Mutations in a minibinder designed against the ChsH2 C-terminal OB-fold domain-containing protein from Pseudomonadota

Target sequence: MTETPETSGGPEATFQAYLAEGRFMLQRSRSSGTFVFYPRRLAPGSGADDLEWVEASGRGTVYSTTVVRQRPDKGGDYNVALIDLEEGPRMMSRVTGLAPDQVRIGMAVEAEIGAIDGKTAILFRPA

Starting binder sequence: QDMDFSEEDFQRFAKRFQKSNPKYFSNIKSAEELSRKTKKLLKRIIKKGGIAFEPIPESELED

Here is the predicted structure of the unmutated complex.
């Protein structure tokens, strides 16, 4: 069994430590079975301290999308999207691997570990 | 001004963003106000890495 990474920074730091190990992890309430994102200590609604880390499938669907316009010398345009994860939570990310204005609502996407401004992050690509 | 948003699709994004995050959008009176608040929230989220939406208490939101 792989141990939860050691961290003093709480749930967000634990999530980031998993990413550093190459793992995209979500939390799930033991009592309800409901998946949770953004990383947190207590289950939403119930307030129970019963969240466990579970590896995400990485599959999702674009719920909403927009293009951030940026000068080419600052990196150029990029996509920002809300992604409905297969497990239920909705998260913000970027869809890569195609032109940022070609991302569409309803598009199937798959997670990959990458970086945004030097910080490890979950990104999505067309599935 | 280090970022801007595509205008032709931004209203659709803002409406869907509002539906996903209703607690951040109290007392919205116009499409223009919705767009402005959405851009403000997006810029904060992007600053935090752009992959996660950390809830911002309504008491910290400004018009």
């Amino acid at each position: 069994m792989t141990e939860t990474p050691e961290t003093s920074g709480g749930p967000e730091a634990t999530f980031q430590a998993y990413l550093a190990e190459g793992r995209f992890m979500l939390q799930r309430s033991r009592s309800s079975g409901t998946f949770v994102f953004y990383p947190r200590r207590l289950a939403p609604g119930s307030g129970a301290d019963d969240l466990e880390w579970v590896e995400a499938s990485g599959r999702g669907t674009v719920y909403s999308t927009t293009v951030v316009r940026q000068r080419p010398d600052k990196g150029g345009d990029y996509n920002v999207a809300l992604i409905d994860l297969e497990e239920g939570p909705r998260m913000m990310s970027r869809v890569t691997g195609l032109a940022p204005d070609q991302v569409r609502i309803g598009m199937a996407v798959e997670a990959e570990i990458g970086a945004i401004d030097g910080k490890t992050a979950i990104l999505f690509r067309p599935a | 001004q280090d970022m801007d948003f595509s205008e032709e699709d931004f209203q659709r994004f803002a409406k869907r963003f509002q539906k996903s995050n209703p607690k951040y959008f109290s007392n919205i009176k116009s499409a223009e106000e919705l767009s402005r608040k959405t851009k403000k929230l997006l810029k904060r989220i992007i600053k935090k890495g752009g992959i996660a939406f950390e809830p911002i208490p309504e008491s910290e939101l400004e018009d």

All structures and effects described here come from a structure prediction model, and real binding may differ.

Trial 1 changes F to L at position 5, in the binder's N-terminal loop, and is predicted to be strongly deleterious. F5 rests against target V68, whereas the variant cannot be placed reliably on the target. Leucine is also hydrophobic, so the size or flat shape of the ring probably matters. The starting design remains the parent sequence, the one against which mutations are judged.

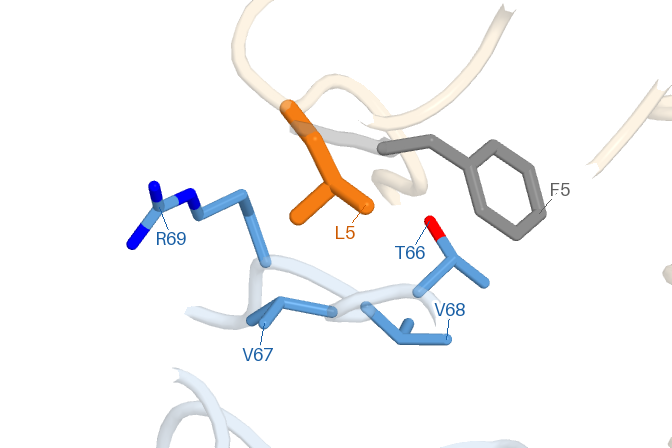
F to L at position 5, overlaid on the earlier pose near target V68, with the old side chain gray, the new one orange and target residues blue. Throughout, dashed lines are the polar contacts of just the one model drawn; the text follows the consensus of the predictions, so the two can differ.

Trial 2 combines D to A at position 4, F to V at position 5 and F to L at position 10. It is far inferior by the score and is discarded. In the parent sequence, D4 forms a backbone hydrogen bond with target R69, and F10, in the first helix, grazes target T66. The variant has no dependable pose. Losing the F5 ring could be enough to explain this, though the mutations are not separated.

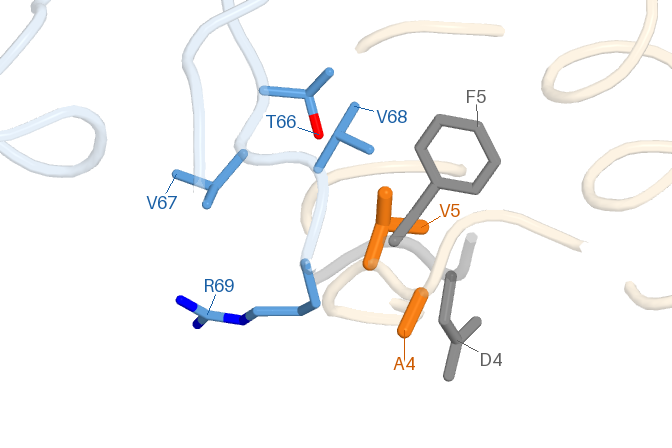
F to V at position 5 and D to A at position 4, beside target T66 to R69.

Trial 3 alters the C-terminal loop with G to K at position 50, A to G at position 52 and E to G at position 54. The set is predicted to be beneficial and enters the parent sequence. K50 forms a salt bridge with target E12, while removing E54 takes a like charge away from that residue. A52 lay against target F37 and Y38; G52 instead hydrogen bonds to target M92, backbone to backbone. Binder F53 gains contact with target Q16 and K119, and binder P55 with target F37. The glycines may let the loop settle closer, but no single mutation can be credited.

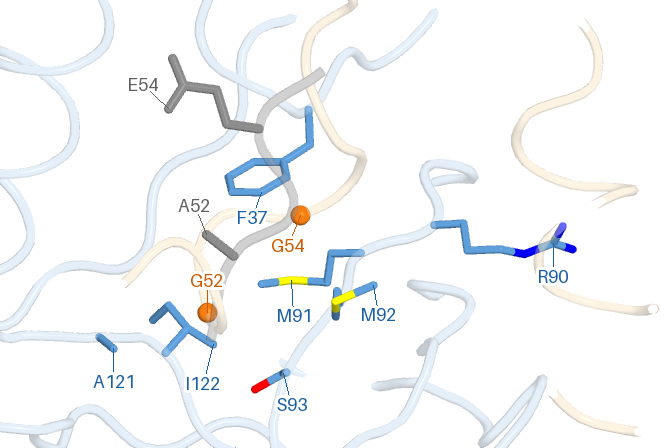
A to G at position 52 and E to G at position 54, with the old binder overlaid on the new pose near target F37, M91 and M92.

Trial 4 makes D to W at position 2, F to L at position 10 and F to L at position 53. The variant is inferior by the score and is dropped. W2 lies against target R71, but L10 retains little of the contact F10 now makes with target T66. F53 touches target F15, Q16, Y38 and K119, of which L53 keeps only K119. The smaller side chains may give up more than the tryptophan adds.

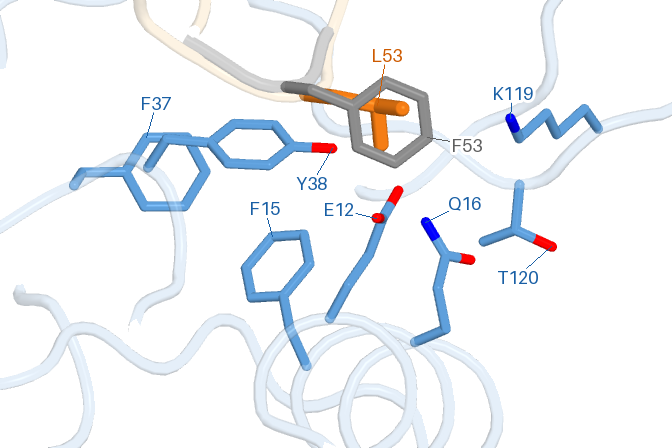
F to L at position 53, among target F15, Q16, Y38 and K119.

Trial 5, D to M at position 9 in the first helix, is predicted to be strongly deleterious and is not kept. D9 only brushes target T65, yet the variant has no reliable pose. So small a contact does not explain the result. An aspartate near the start of a helix may help stabilize it, or may suit the polar threonines nearby.

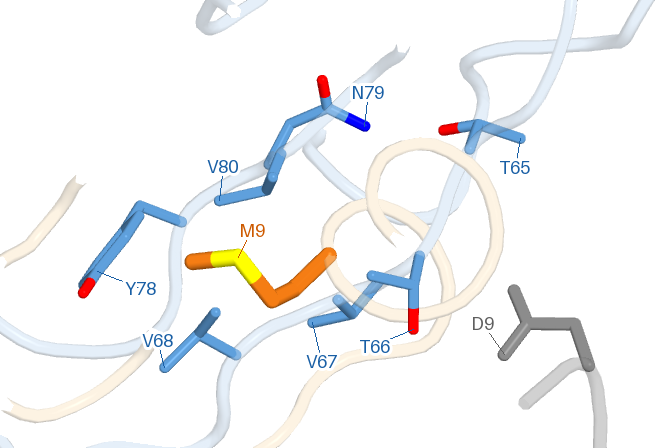
D to M at position 9, overlaid on the earlier pose near target T65 and T66.

In trial 6, F to Q at position 53 is superior by the score and is carried forward. Glutamine gives up the ring's contacts with target F15 and Y38 but stays against K119, and it hydrogen bonds to target Q16 and the backbone of T120. Binder P55 loses contact with target M91. The site appears to reward a polar amide more than hydrophobic bulk.

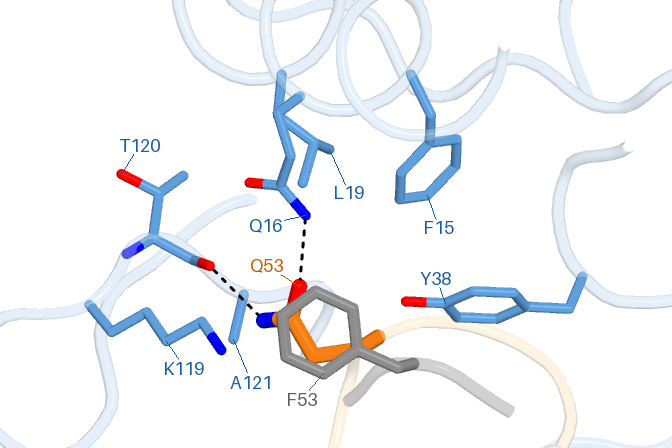
F to Q at position 53, near target Q16, K119 and T120.

Trial 7 replaces S with D at position 6, a change predicted to be beneficial, and D6 joins the parent sequence. S6 is by now only marginally in touch with target V67 and R69, and D6 has no consistent partner, so direct contacts do not account for the gain. A negative charge near target R69 may be favorable.

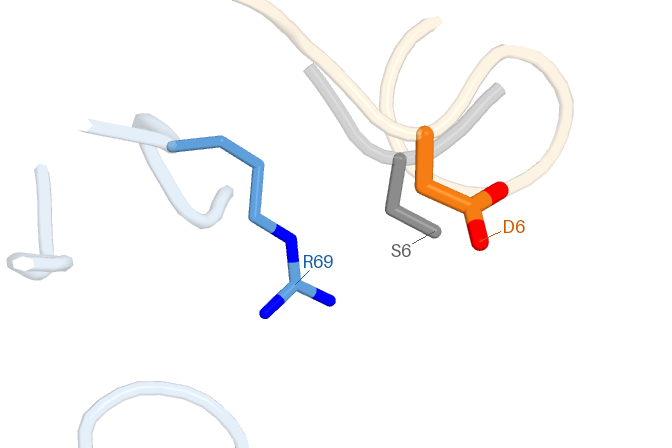
S to D at position 6, with target R69.

Trial 8 introduces M to Q at position 3, D to E at position 4 and S to G at position 20. The result is far inferior by the score and is set aside. In the parent sequence, M3 covers target V68, D4 pairs with the R69 backbone, and S20 hydrogen bonds to target R90. The variant cannot be positioned with confidence. Glutamine is a poorer partner for valine, and glycine lacks a hydroxyl and can weaken a helix, so several causes are possible.

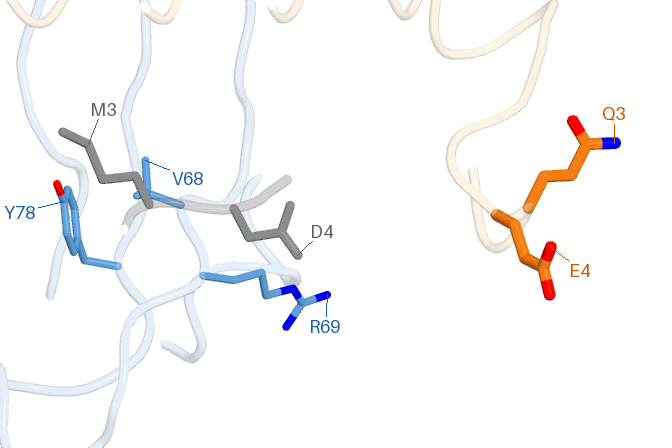
M to Q at position 3 and D to E at position 4, overlaid on the earlier pose near target V68, R69 and Y78.

Trial 9 consists of D to P at position 4, F to M at position 10 and R to A at position 16. Together they are predicted to be strongly deleterious, and none is retained. P4 preserves the backbone bond to target R69, but M10 hardly reaches target T66. Binder R16 hydrogen bonds with target Y63 and lies against Y63, S64 and I105, whereas A16 keeps only faint contact with Y63 and S64. Hydrogen bonds from binder G49 and Q53 also disappear. Losing the arginine is a plausible cause, though it is not isolated here.

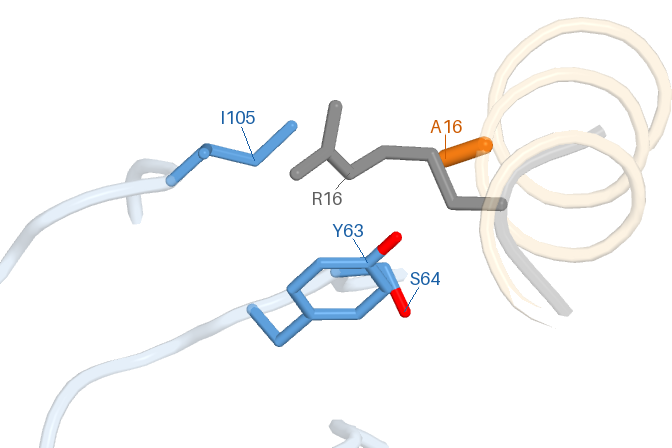
R to A at position 16, near target Y63, S64 and I105.

Trial 10, M to F at position 3, is predicted to be neutral, and M3 stays. Both side chains rest on target V68, which seems to accept either hydrophobic partner. A salt bridge appears between binder D6 and target R69 without an evident advantage.

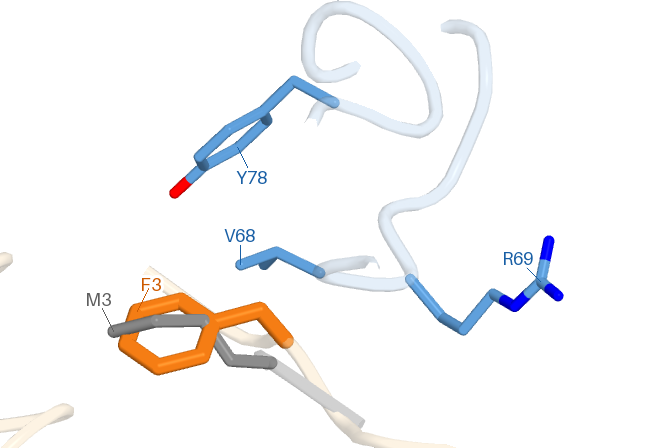
M to F at position 3, beside target V68, R69 and Y78.

Trial 11 changes K to Y at position 50 and is superior by the score, so Y50 passes into the parent sequence. The salt bridge to target E12 is lost, and the tyrosine finds no lasting partner. Binder D6 bridges to target R69, but that also occurs in the neutral trial 10. The contacts therefore leave the gain unexplained, although they suggest that the E12 bridge is dispensable.

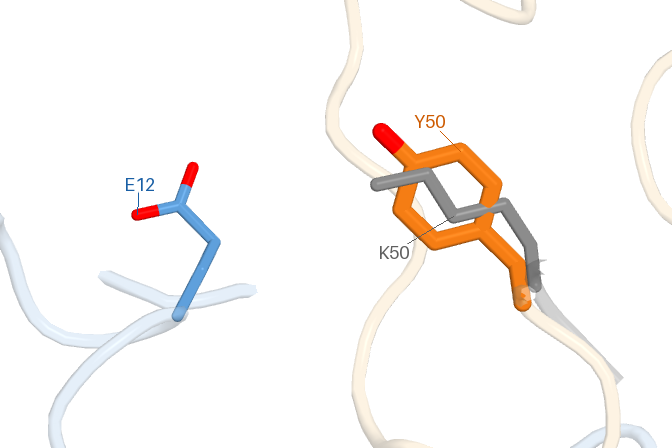
K to Y at position 50, with target E12.

Trial 12 combines M to F at position 3, Q to K at position 11 and Y to K at position 50. It is predicted to be deleterious and is abandoned. F3 again sits on target V68, and neither residue at position 11 engages the target. K50 restores the bridge to target E12, while the bridge from binder D6 to target R69 is lost. Trials 10 and 11 point to the return of K50 as the likeliest cause, though K11 may contribute.

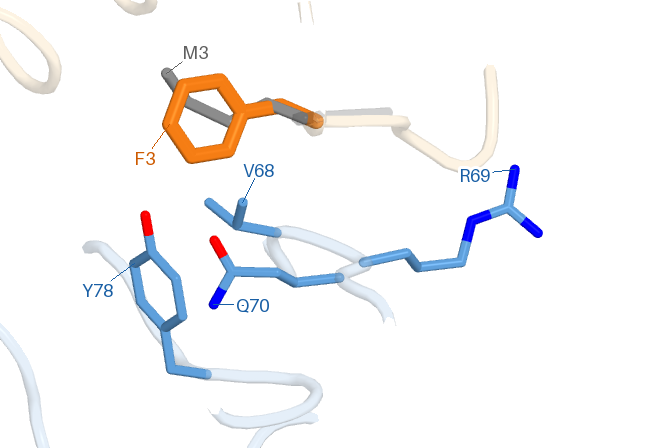
M to F at position 3, near target V68, R69, Q70 and Y78.

Trial 13 makes S to K at position 26, G to A at position 52 and Q to F at position 53. Inferior by the score, it leaves the parent sequence unchanged. Position 26 makes no regular target contact either way. G52 now forms backbone hydrogen bonds with target M92 and I122, and A52 has neither. F53 only skims target M92, losing the glutamine's contacts with K119 and T120. Even a methyl group at position 52 may hinder the close approach of the backbones.

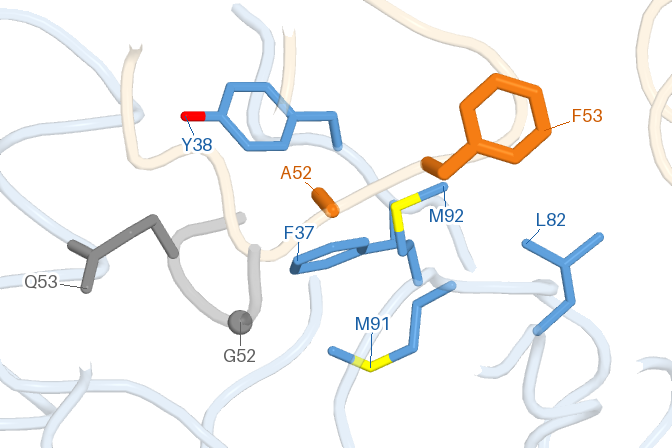
Q to F at position 53 and G to A at position 52, with the old binder overlaid on the new pose near target F37, Y38 and M92.

Trial 14 makes Q to F at position 53 alone. This is predicted to be deleterious, and Q53 is retained. The ring lies against target Q16, K119 and T120 but cannot replace the hydrogen bond to the T120 backbone. As in trial 6, polar bonding seems to be worth more here than packing.

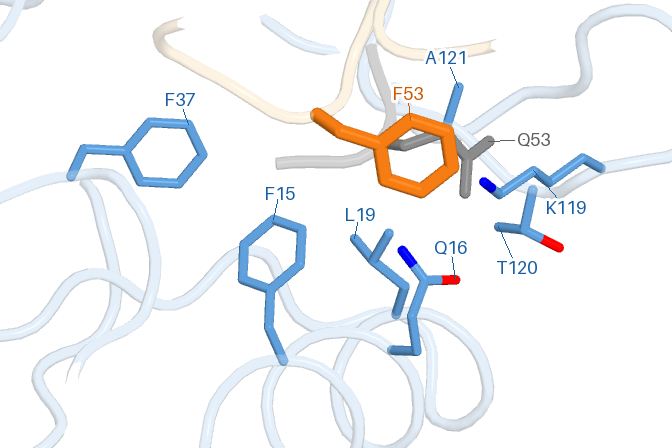
Q to F at position 53, near target Q16, K119 and T120.

In trial 15, R to I at position 16 is inferior by the score and is not adopted. I16 touches target Y63, L82 and R90 but lacks the hydrogen bonds to Y63. The binder shifts, and its Q1 and D2 take over the contacts with target V68 and R69 from M3, D4 and F5. The long, polar arginine appears to hold the binder in register.

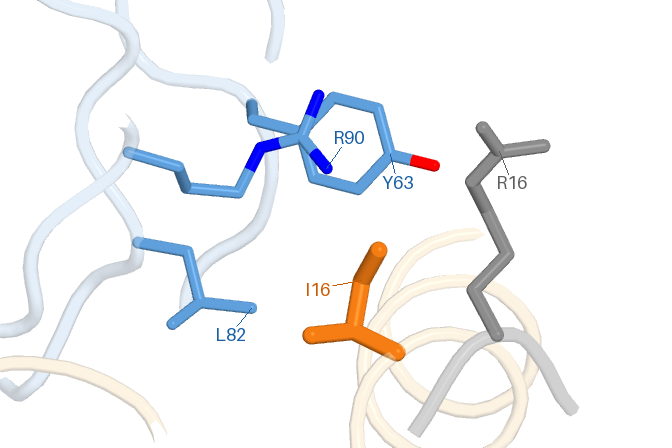
R to I at position 16, with the old binder overlaid on the new pose near target Y63, L82 and R90.

Trial 16, T to V at position 38 in the second helix, leaves the score essentially unchanged, and T38 stays. Neither residue makes a persistent target contact. The bridge from binder D6 to target R69 disappears at no clear cost, again suggesting that it matters little.

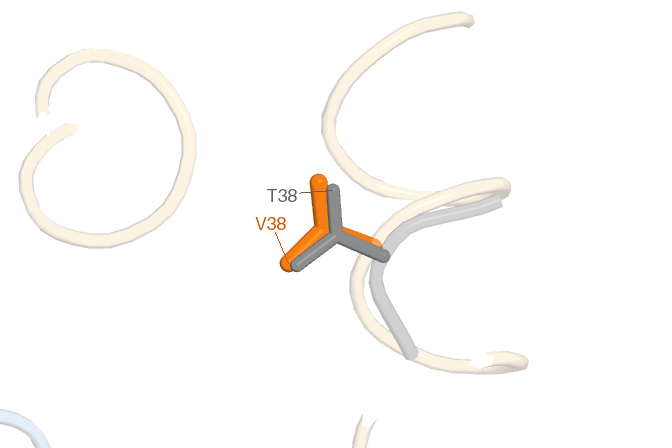
T to V at position 38, with no target residue close enough to be drawn.

Trial 17 exchanges D for E at position 2. The predicted effect is neutral, so D2 remains. D2 forms a salt bridge with target R71, whereas E2 only grazes target R69 and Q70. This bridge at the end of the chain is probably exposed to water and of little value.

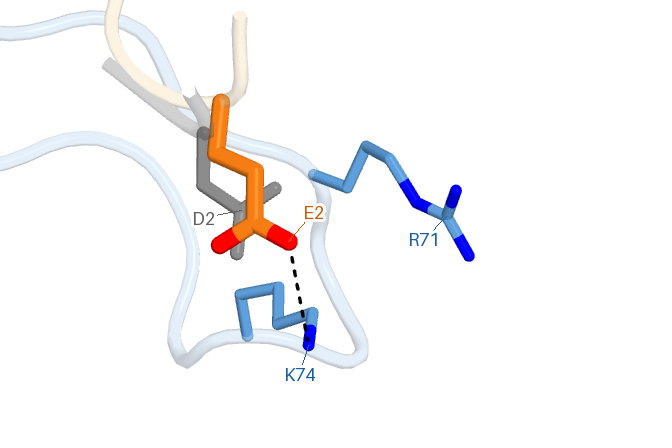
D to E at position 2, near target R71 and K74.

Trial 18 brings together F to E at position 5, K to F at position 48 and G to M at position 52. The combination is predicted to be strongly deleterious and is discarded. E5 leaves target V68, and M52 loses the backbone bonds to target M92 and I122. F48, at the end of the second helix, gains a backbone hydrogen bond to target K119. The binder shifts, and its M3, D4 and I51 lose contacts too. Disturbing both loops probably outweighs the new bond.

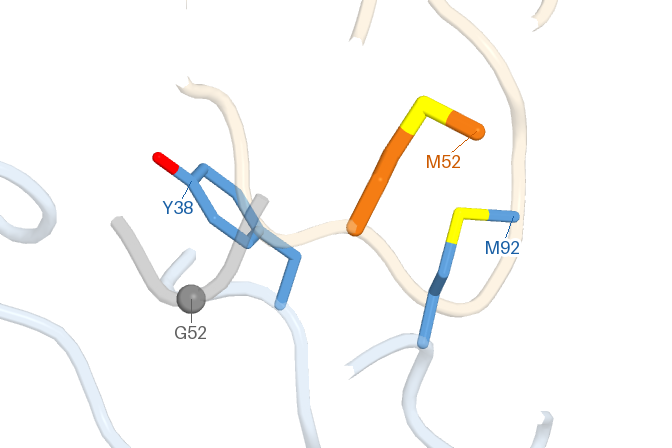
G to M at position 52, with the old binder overlaid on the new pose near target Y38 and M92.

The best design is the parent sequence from trial 11, which carries D6, Y50, G52, Q53 and G54. It is far superior to the starting design by the score, and its interface is predicted with confidence.

Final binder sequence: QDMDFDEEDFQRFAKRFQKSNPKYFSNIKSAEELSRKTKKLLKRIIKKGYIGQGPIPESELED

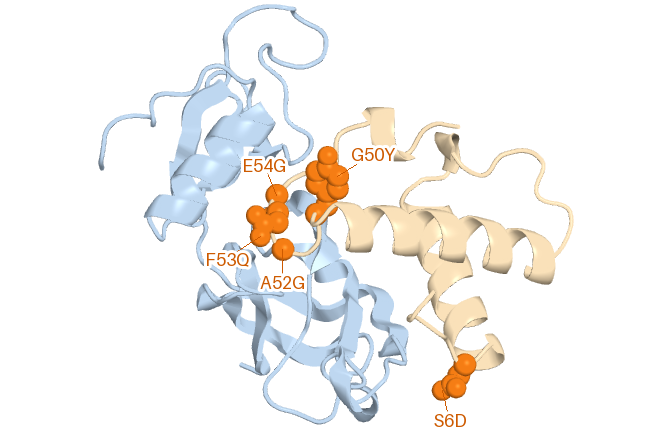
The final complex, with the target pale blue, the binder pale orange and side chains that differ from the start as orange spheres.

The predictions favor a binder that grips this target with two loops and the helices between them. In the N-terminal loop, target V68 calls for phenylalanine at binder position 5 and a hydrophobic residue, methionine or phenylalanine, at position 3, while the backbone of position 4 pairs with target R69. Aspartate is favored at position 6 and at position 9, where it hydrogen bonds to target T66 in the final model. Binder F10 and F13 cover the target strand from S64 to T66, R16 bonds to target Y63, and S20 to target R90. Binder F17, L42, I45 and I51 surround target M92, although these and F13 are never mutated.

In the C-terminal loop, the predictions favor glycine at position 52, whose backbone pairs with target M92 and I122, and glutamine at position 53, which bonds to the target T120 backbone. Binder P55 rests on target F37, Y38 and P39. Tyrosine is preferred to lysine at position 50, for reasons the contacts do not reveal. The predictions argue against losing the F5 ring and against hydrophobic replacements for D9, R16 or Q53. On the evidence of combined mutations only, they also disfavor a side chain at position 52 and an acidic residue at position 54, near target E12. Peripheral salt bridges alone are not expected to strengthen binding much.